The N-terminal domain-containing protein of the gamma-butyrobetaine hydroxylase-like type from Planctomycetia poses a problem of mixed chemistry. The site considered here is built largely from β-strands, along which leucines and isoleucines lie among acidic and basic residues, so a binder must cover nonpolar surface while accommodating charges of both signs. The binder is a 126-residue nanobody, and both chains are numbered sequentially rather than by an antibody convention. All structures and binding outcomes described here are computed predictions, with no measurements behind them.

Target sequence: MALSLDRIEGTTMTPSAINRHDDIKQLQVVWPDGLDVMVSYRQVRLECHCAHCVDEWTGKPLLDPDTVPLDVAIEKLELRGNYAIKISWTDGHDTGLYTWTRLAEITRNDDSSTI

Starting nanobody sequence: QVQLVESGGGLVQAGGSLRLSCAASGRTSRIYAMGWFRQAPGKEREIVGAIRWSDGSTYYADSVRGRVTISRDYAQNTVYLQMNSLKPEDTAVYYCAATDIVLDLDEPNLRFMQYWGQGTQVTVSS

Predicted starting complex, target first:
Amino acid sequence: MALSLDRIEGTTMTPSAINRHDDIKQLQVVWPDGLDVMVSYRQVRLECHCAHCVDEWTGKPLLDPDTVPLDVAIEKLELRGNYAIKISWTDGHDTGLYTWTRLAEITRNDDSSTI
Amino acid sequence: QVQLVESGGGLVQAGGSLRLSCAASGRTSRIYAMGWFRQAPGKEREIVGAIRWSDGSTYYADSVRGRVTISRDYAQNTVYLQMNSLKPEDTAVYYCAATDIVLDLDEPNLRFMQYWGQGTQVTVSS
């Protein structure tokens, strides 16, 4: 709790910009500390944590990566309140809600992260 | 891939009126909302107001409410800012902005504009 949740949800962890780059199929997320990250649409789609993609009780992946087209793109991007974006994908998936915390996990390095 | 060009800025006396225009070109079919922002010297850029493209719904910041009107020419992809009863504190560079992100027209969400013009100077003399 004390490590990051309030700071992730606060001013420094709310994105400064979110831009679609449809020609290269990348989402740009700019953070208040200056971090500017390009992440592929397919990566963002594969990292969806909605109830259709991840079991809420067990955390087990439900999404089969092979069902996600290589050329998947954003159909519509919506702000939800002041805490998330919802992405409707060209593969028909439209339940993907990405909180600022989730976007930070996808786009930012943190000290506890290992890849 | 949207370009925005502002026009109509200039010098005006306090109490006067000025109309700014912003023409959008490029891939304009997905524009959800357009808006006006301003930045005075030494201050952060702030929202003036915005208009939803589909239905013409508007939002105005409290600092300008009652003195400005935003309208659109849907066919020409142009948004206007009519400013009346101008005060010296309205002196700023005024920026047009647009977004294809679906959002509520309120101040926290309107910071997520994707496309920006180069700005036009408005100077209000006393």

The starting model binds mainly through CDR3. Binder residues I101, V102 and L103 run along the target strand from K76 to L79, with binder N109 and F112 also meeting target L79. In CDR1, binder R30 lies near the similarly charged target R20. Each variant is compared with its parent sequence, the best design up to that point.

Predicted affinity for the F112L variant goes down sharply. The parent phenylalanine rests against target T14, P15, I18, L79 and W100, whereas the variant cannot be placed reliably on the target. Leucine is still hydrophobic, which suggests that the size and flat face of the ring matter in spanning this patch.

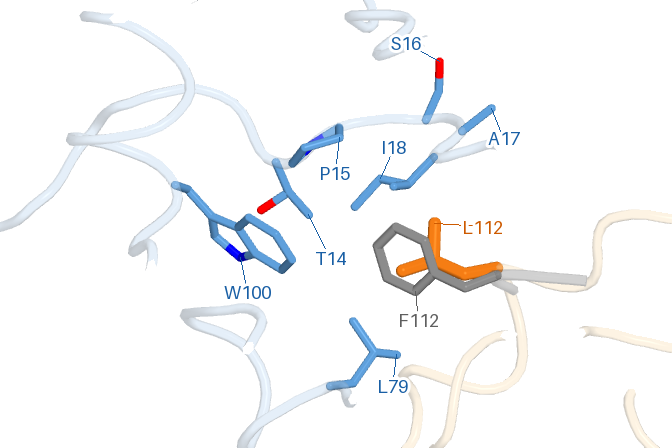
F112L is shown with target T14, P15, S16, A17, I18, L79 and W100, with the old side chain in gray, the new one in orange and target residues in blue. These views use one predicted model apiece and draw its polar contacts as dashes; the text counts only contacts that most of the models share.

In terms of predicted binding, I101T+V102E is a large step backward from the parent sequence. Binder I101 ordinarily contacts target L77, E78 and L79, while V102 lies against target K76 and E78 and forms main-chain hydrogen bonds with L77 and L79. The variant has no well-defined binding mode. Lost nonpolar surface and a new charge near target E78 are both plausible causes.

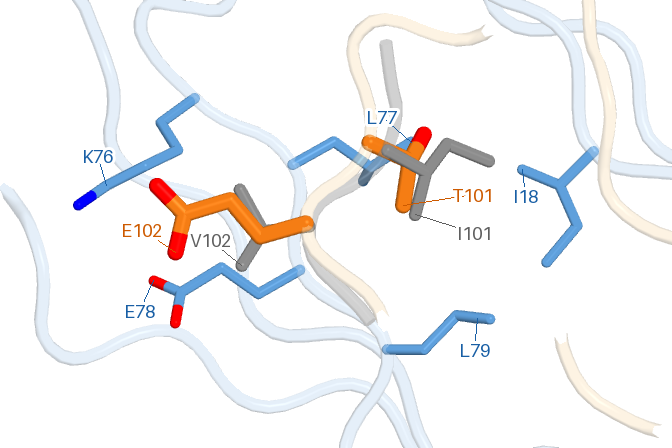
I101T+V102E is shown with target I18, K76, L77, E78 and L79.

If L103I is engineered into this binder, the target is expected to find it a looser partner. Both isomers touch target L79, so the contacts do not explain the loss. Branching at the β-carbon may suit this part of CDR3 less well.

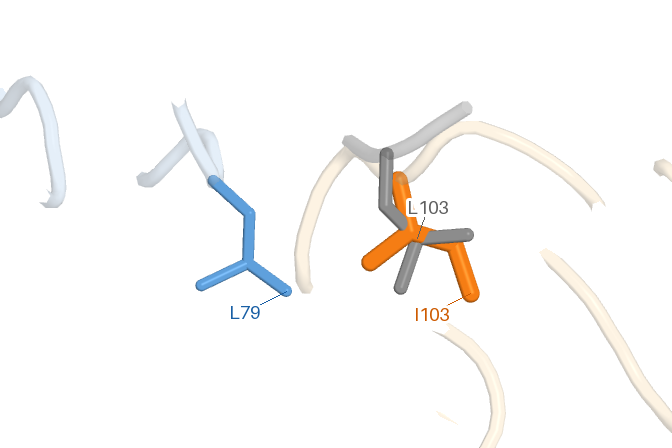
L103I is shown beside target L79.

D100F in the binder, when compared with the parent sequence, produces much looser predicted binding. This CDR3 aspartate only grazes target R20 and L77, yet no dependable complex emerges with phenylalanine. A bulky ring may be hard to accommodate here, and any attraction to the target arginine would be lost.

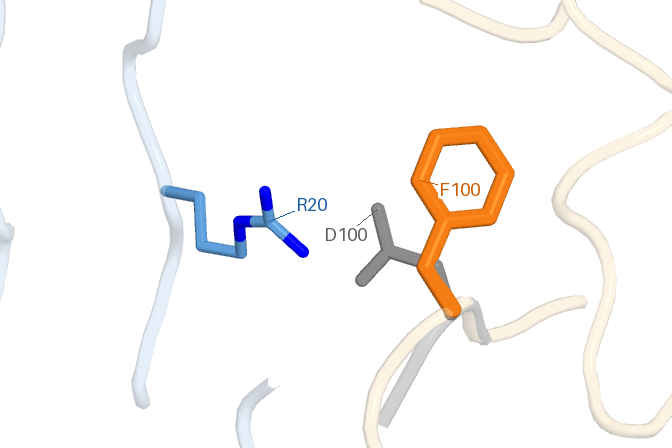
D100F is superimposed on the parent pose beside target R20.

According to the structural model, N109L+Q114D greatly decreases binding to the target. In the parent CDR3, N109 leans on target L79 and Q114 brushes target I18, N19 and R20. The variant's placement is uncertain, so the loss cannot be assigned either to the added hydrophobic group or to the shorter, acidic side chain.

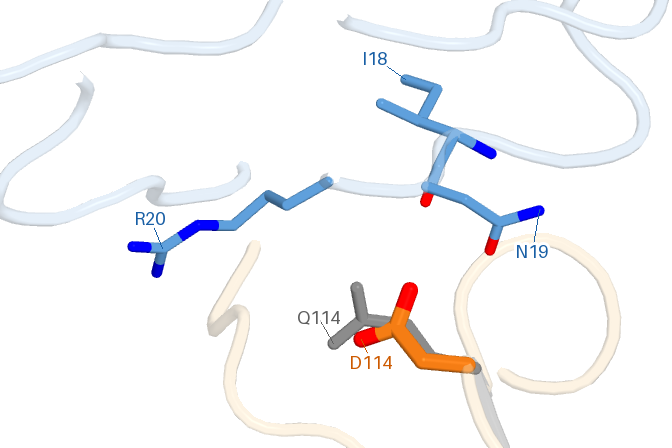
Q114D is superimposed on the parent pose with target I18, N19 and R20.

Computed binding to the target, given Y32D+F112L, drops steeply. Binder Y32, in CDR1, has no persistent target contact in the parent, while F112 covers the patch around target I18 and L79. No credible arrangement is found for the variant. Since F112L alone is already very damaging, little can be inferred about Y32D.

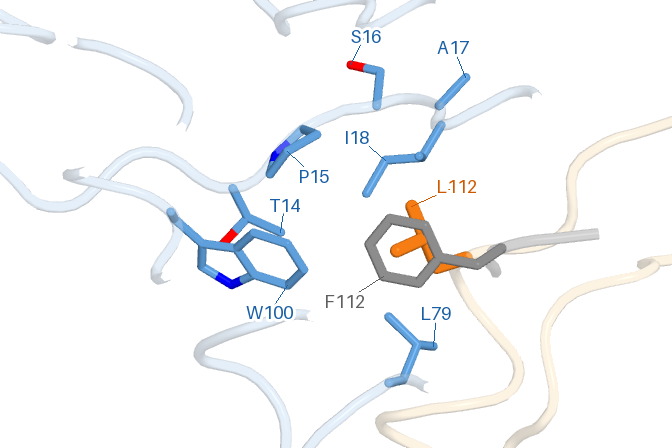
F112L is shown among target T14, P15, S16, A17, I18, L79 and W100.

Predicted affinity for the F112T variant falls a long way. The ring's contacts with target T14, P15, I18, L79 and W100 give way to an unresolved interface. Neither a small polar residue nor leucine stands in for phenylalanine, which strengthens the inference that this surface calls for a broad nonpolar side chain.

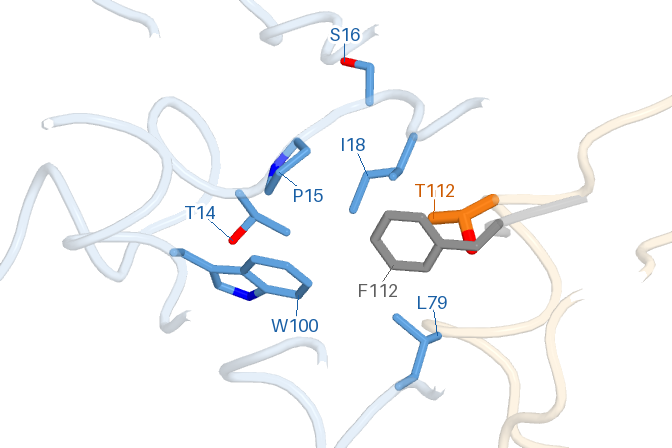
F112T is overlaid on the parent pose with target T14, P15, S16, I18, L79 and W100.

In terms of modelled binding, V102E+Q114R is neither a clear gain nor a clear loss. Binder E102 retains valine's contacts and main-chain hydrogen bonds but brings a negative charge close to target E78. Binder R114 replaces glutamine's glancing contacts by lying against target N19 and hydrogen bonding to the backbone of R20. The two effects may cancel, and the parent is retained.

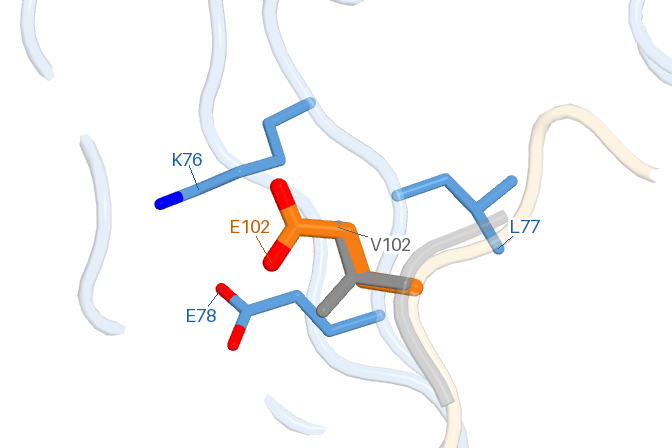
V102E is shown with target K76, L77 and E78.

With R30K+R111Q engineered into the binder, the target is predicted to find it an essentially unchanged partner. Lysine preserves the positive charge near target R20. In CDR3, R111 skims target T14 and S16, and glutamine skims only S16. The unchanged binder Q114 gains a hydrogen bond to the backbone of target R20, but without net benefit, and neither replacement is kept.

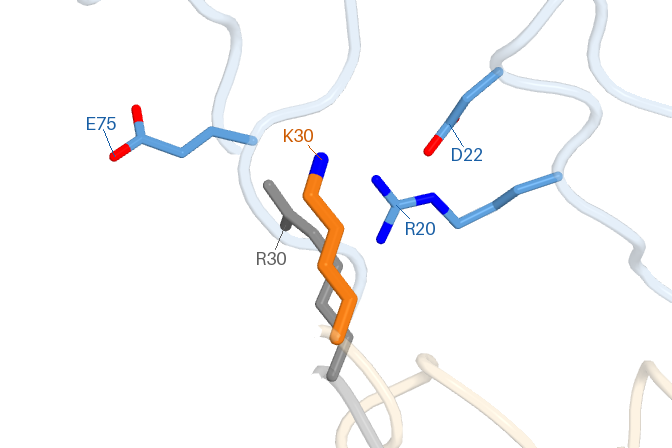
R30K is shown with target R20, D22 and E75.

L103V, compared with the parent sequence, produces far looser computed binding. Leucine reaches target L79, whereas the valine variant adopts no trustworthy pose. Valine is β-branched like isoleucine and also smaller, so the two results suggest that both shape and reach count here.

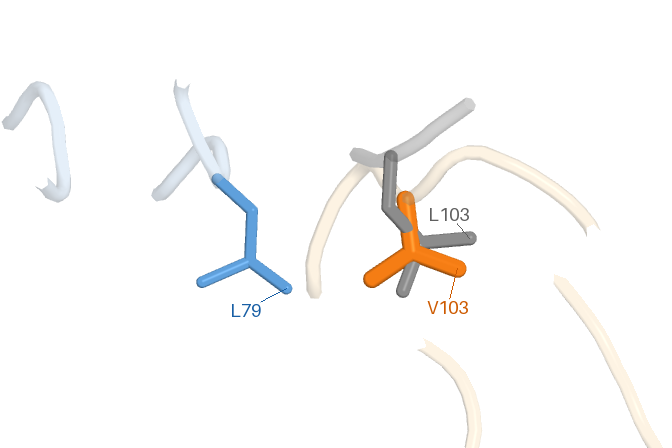
L103V is shown beside target L79.

According to the structural model, D100N decreases binding to the target. Asparagine keeps a faint contact with target R20 but not with L77, and the neighboring binder I101 loses its contact with target E78. Because the amide is nearly the size of the carboxylate, the result points to a role for negative charge, in keeping with D100F.

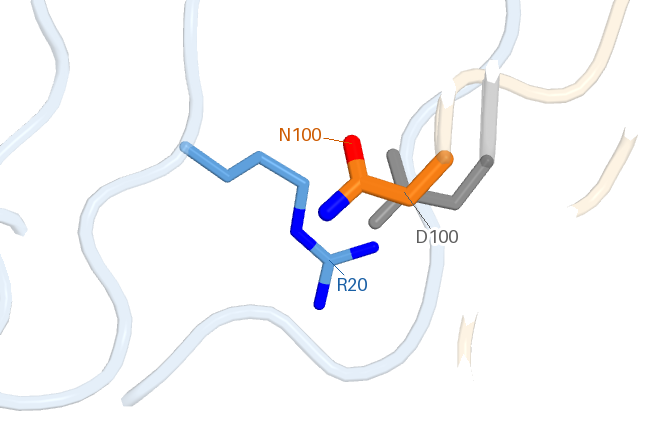
D100N is shown beside target R20.

Predicted binding to the target, given Q114R alone, rises. Where glutamine only brushes target I18, N19 and R20, arginine settles against N19, although binder F112 loses contact with target W100. The longer side chain probably reaches this polar strand more fully. The gain also implies that V102E offsets Q114R when the two are combined. Q114R is carried forward in the parent sequence.

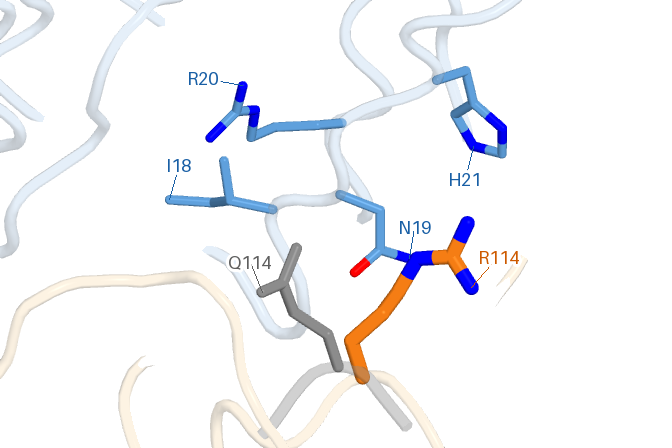
Q114R is shown with target I18, N19, R20 and H21.

Predicted affinity for the V102T variant goes down. Threonine preserves the contacts with target K76 and E78 and the main-chain bonds to L77 and L79, so these offer no explanation. Its hydroxyl may be partly shielded from water without gaining a partner in return.

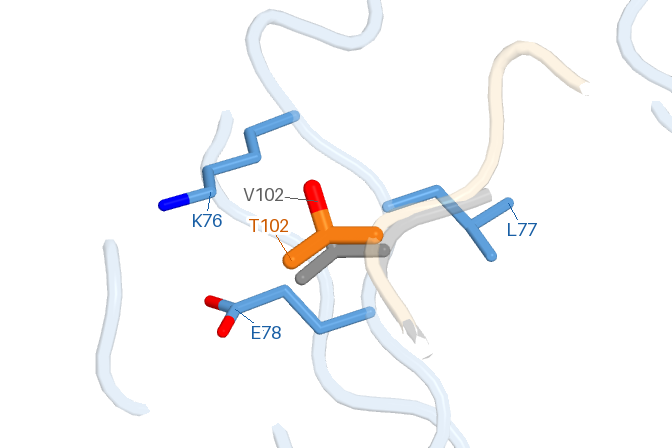
V102T is shown with target K76, L77 and E78.

In terms of predicted binding, D100E+V102D is a large improvement over the parent sequence. Binder E100 keeps the negative charge and the light contacts with target R20 and L77. Binder D102 maintains valine's contacts and strand pairing and adds a salt bridge to target K76, despite the nearby negative charge of E78. Elsewhere, binder Y32 now meets target K76, and binder I101 reaches target I85. Aspartate may position its carboxylate for the lysine better than glutamate, which forms no such bridge from position 102, but neither replacement is tested alone. Both are carried forward with Q114R.

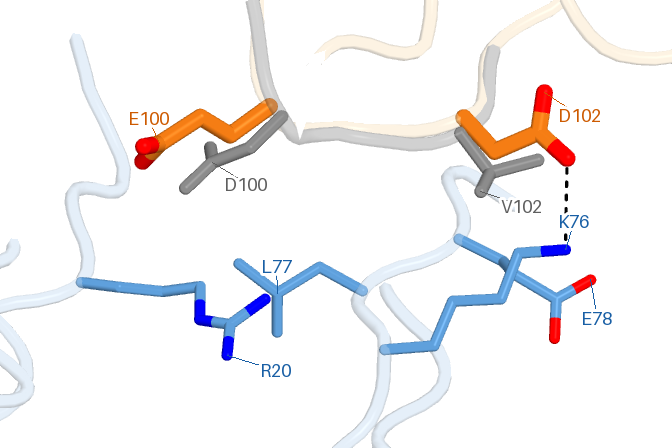
D100E+V102D is shown with target R20, K76, L77 and E78.

If P108N+R114Q is engineered into this binder, the target is expected to find it a much looser partner. In the current parent, R114 both contacts target N19 and hydrogen bonds to the backbone of R20, while P108, also in CDR3, makes no lasting contact. The variant cannot be positioned with confidence. Removing proline may loosen the loop, but that cannot be separated from the loss of arginine.

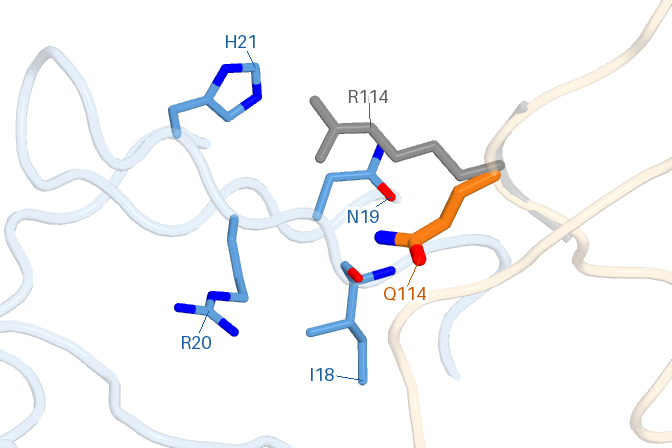
R114Q is overlaid on the parent pose with target I18, N19, R20 and H21.

R30Y+R114N, when compared with the parent sequence, produces much weaker modelled binding. In this parent, binder R30 lies against target R20 and D22 and forms a salt bridge with the latter, whereas tyrosine merely grazes D22. Binder N114 exchanges arginine's contacts for hydrogen bonds to target N19 and the backbone of I18. Binder F112 gains contact with target P15, but binder R111 loses its hydrogen bond to that residue's backbone. The new interactions apparently fail to compensate, and either replacement could be responsible.

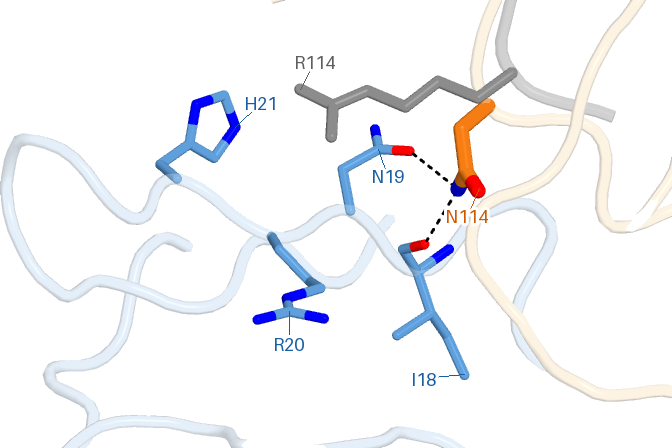
R114N is shown with target I18, N19, R20 and H21.

According to the structural model, R114S greatly decreases binding to the target. Serine only skims target I18 and N19 and lacks arginine's hydrogen bond to the R20 backbone. Binder R111 again loses its bond to target P15, while binder F112 trades target A17 for P15 and W100. This single replacement suggests that arginine both engages the strand and helps to seat the adjoining part of CDR3.

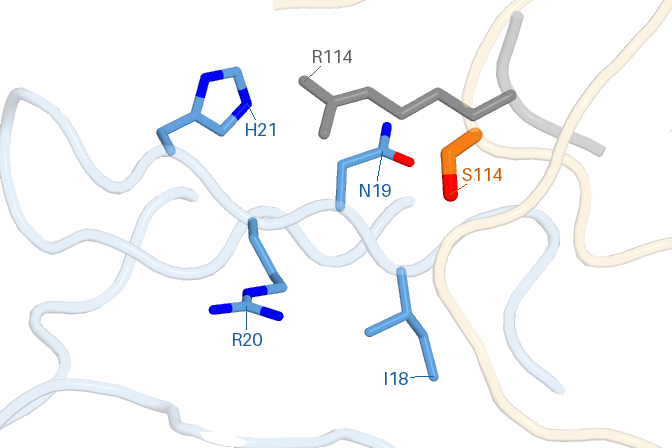
R114S is shown with target I18, N19, R20 and H21.

The best design overall is D100E+V102D+Q114R, which is predicted to bind far better than the starting nanobody and has a confidently modelled interface.

Final nanobody sequence: QVQLVESGGGLVQAGGSLRLSCAASGRTSRIYAMGWFRQAPGKEREIVGAIRWSDGSTYYADSVRGRVTISRDYAQNTVYLQMNSLKPEDTAVYYCAATEIDLDLDEPNLRFMRYWGQGTQVTVSS

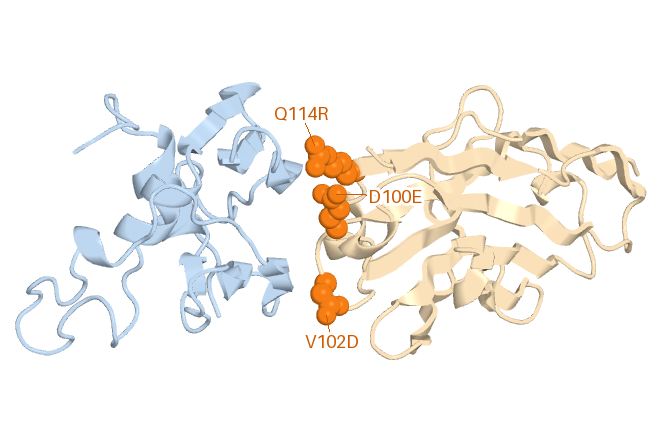
The final complex is shown with the target in pale blue, the binder in pale orange and the side chains of D100E+V102D+Q114R as orange spheres.

The predictions favor a binder whose CDR3 pairs, through the backbone of position 102, with target L77 and L79, and surrounds that pairing with well-fitted nonpolar residues. These are isoleucine at 101, leucine at 103 and phenylalanine at 112, all of which join binder N109 around target L79. Charged residues complete the interface: a long arginine at 114 for target N19 and the R20 backbone, and the combination of glutamate at 100, near target R20, with aspartate at 102, bridging to target K76. Binder R30, Y32 and R111 add contacts whose individual value is not established. The same predictions disfavor smaller side chains at 112 or 114, β-branching at 103, loss of the acid at 100, and threonine or, probably, glutamate at 102.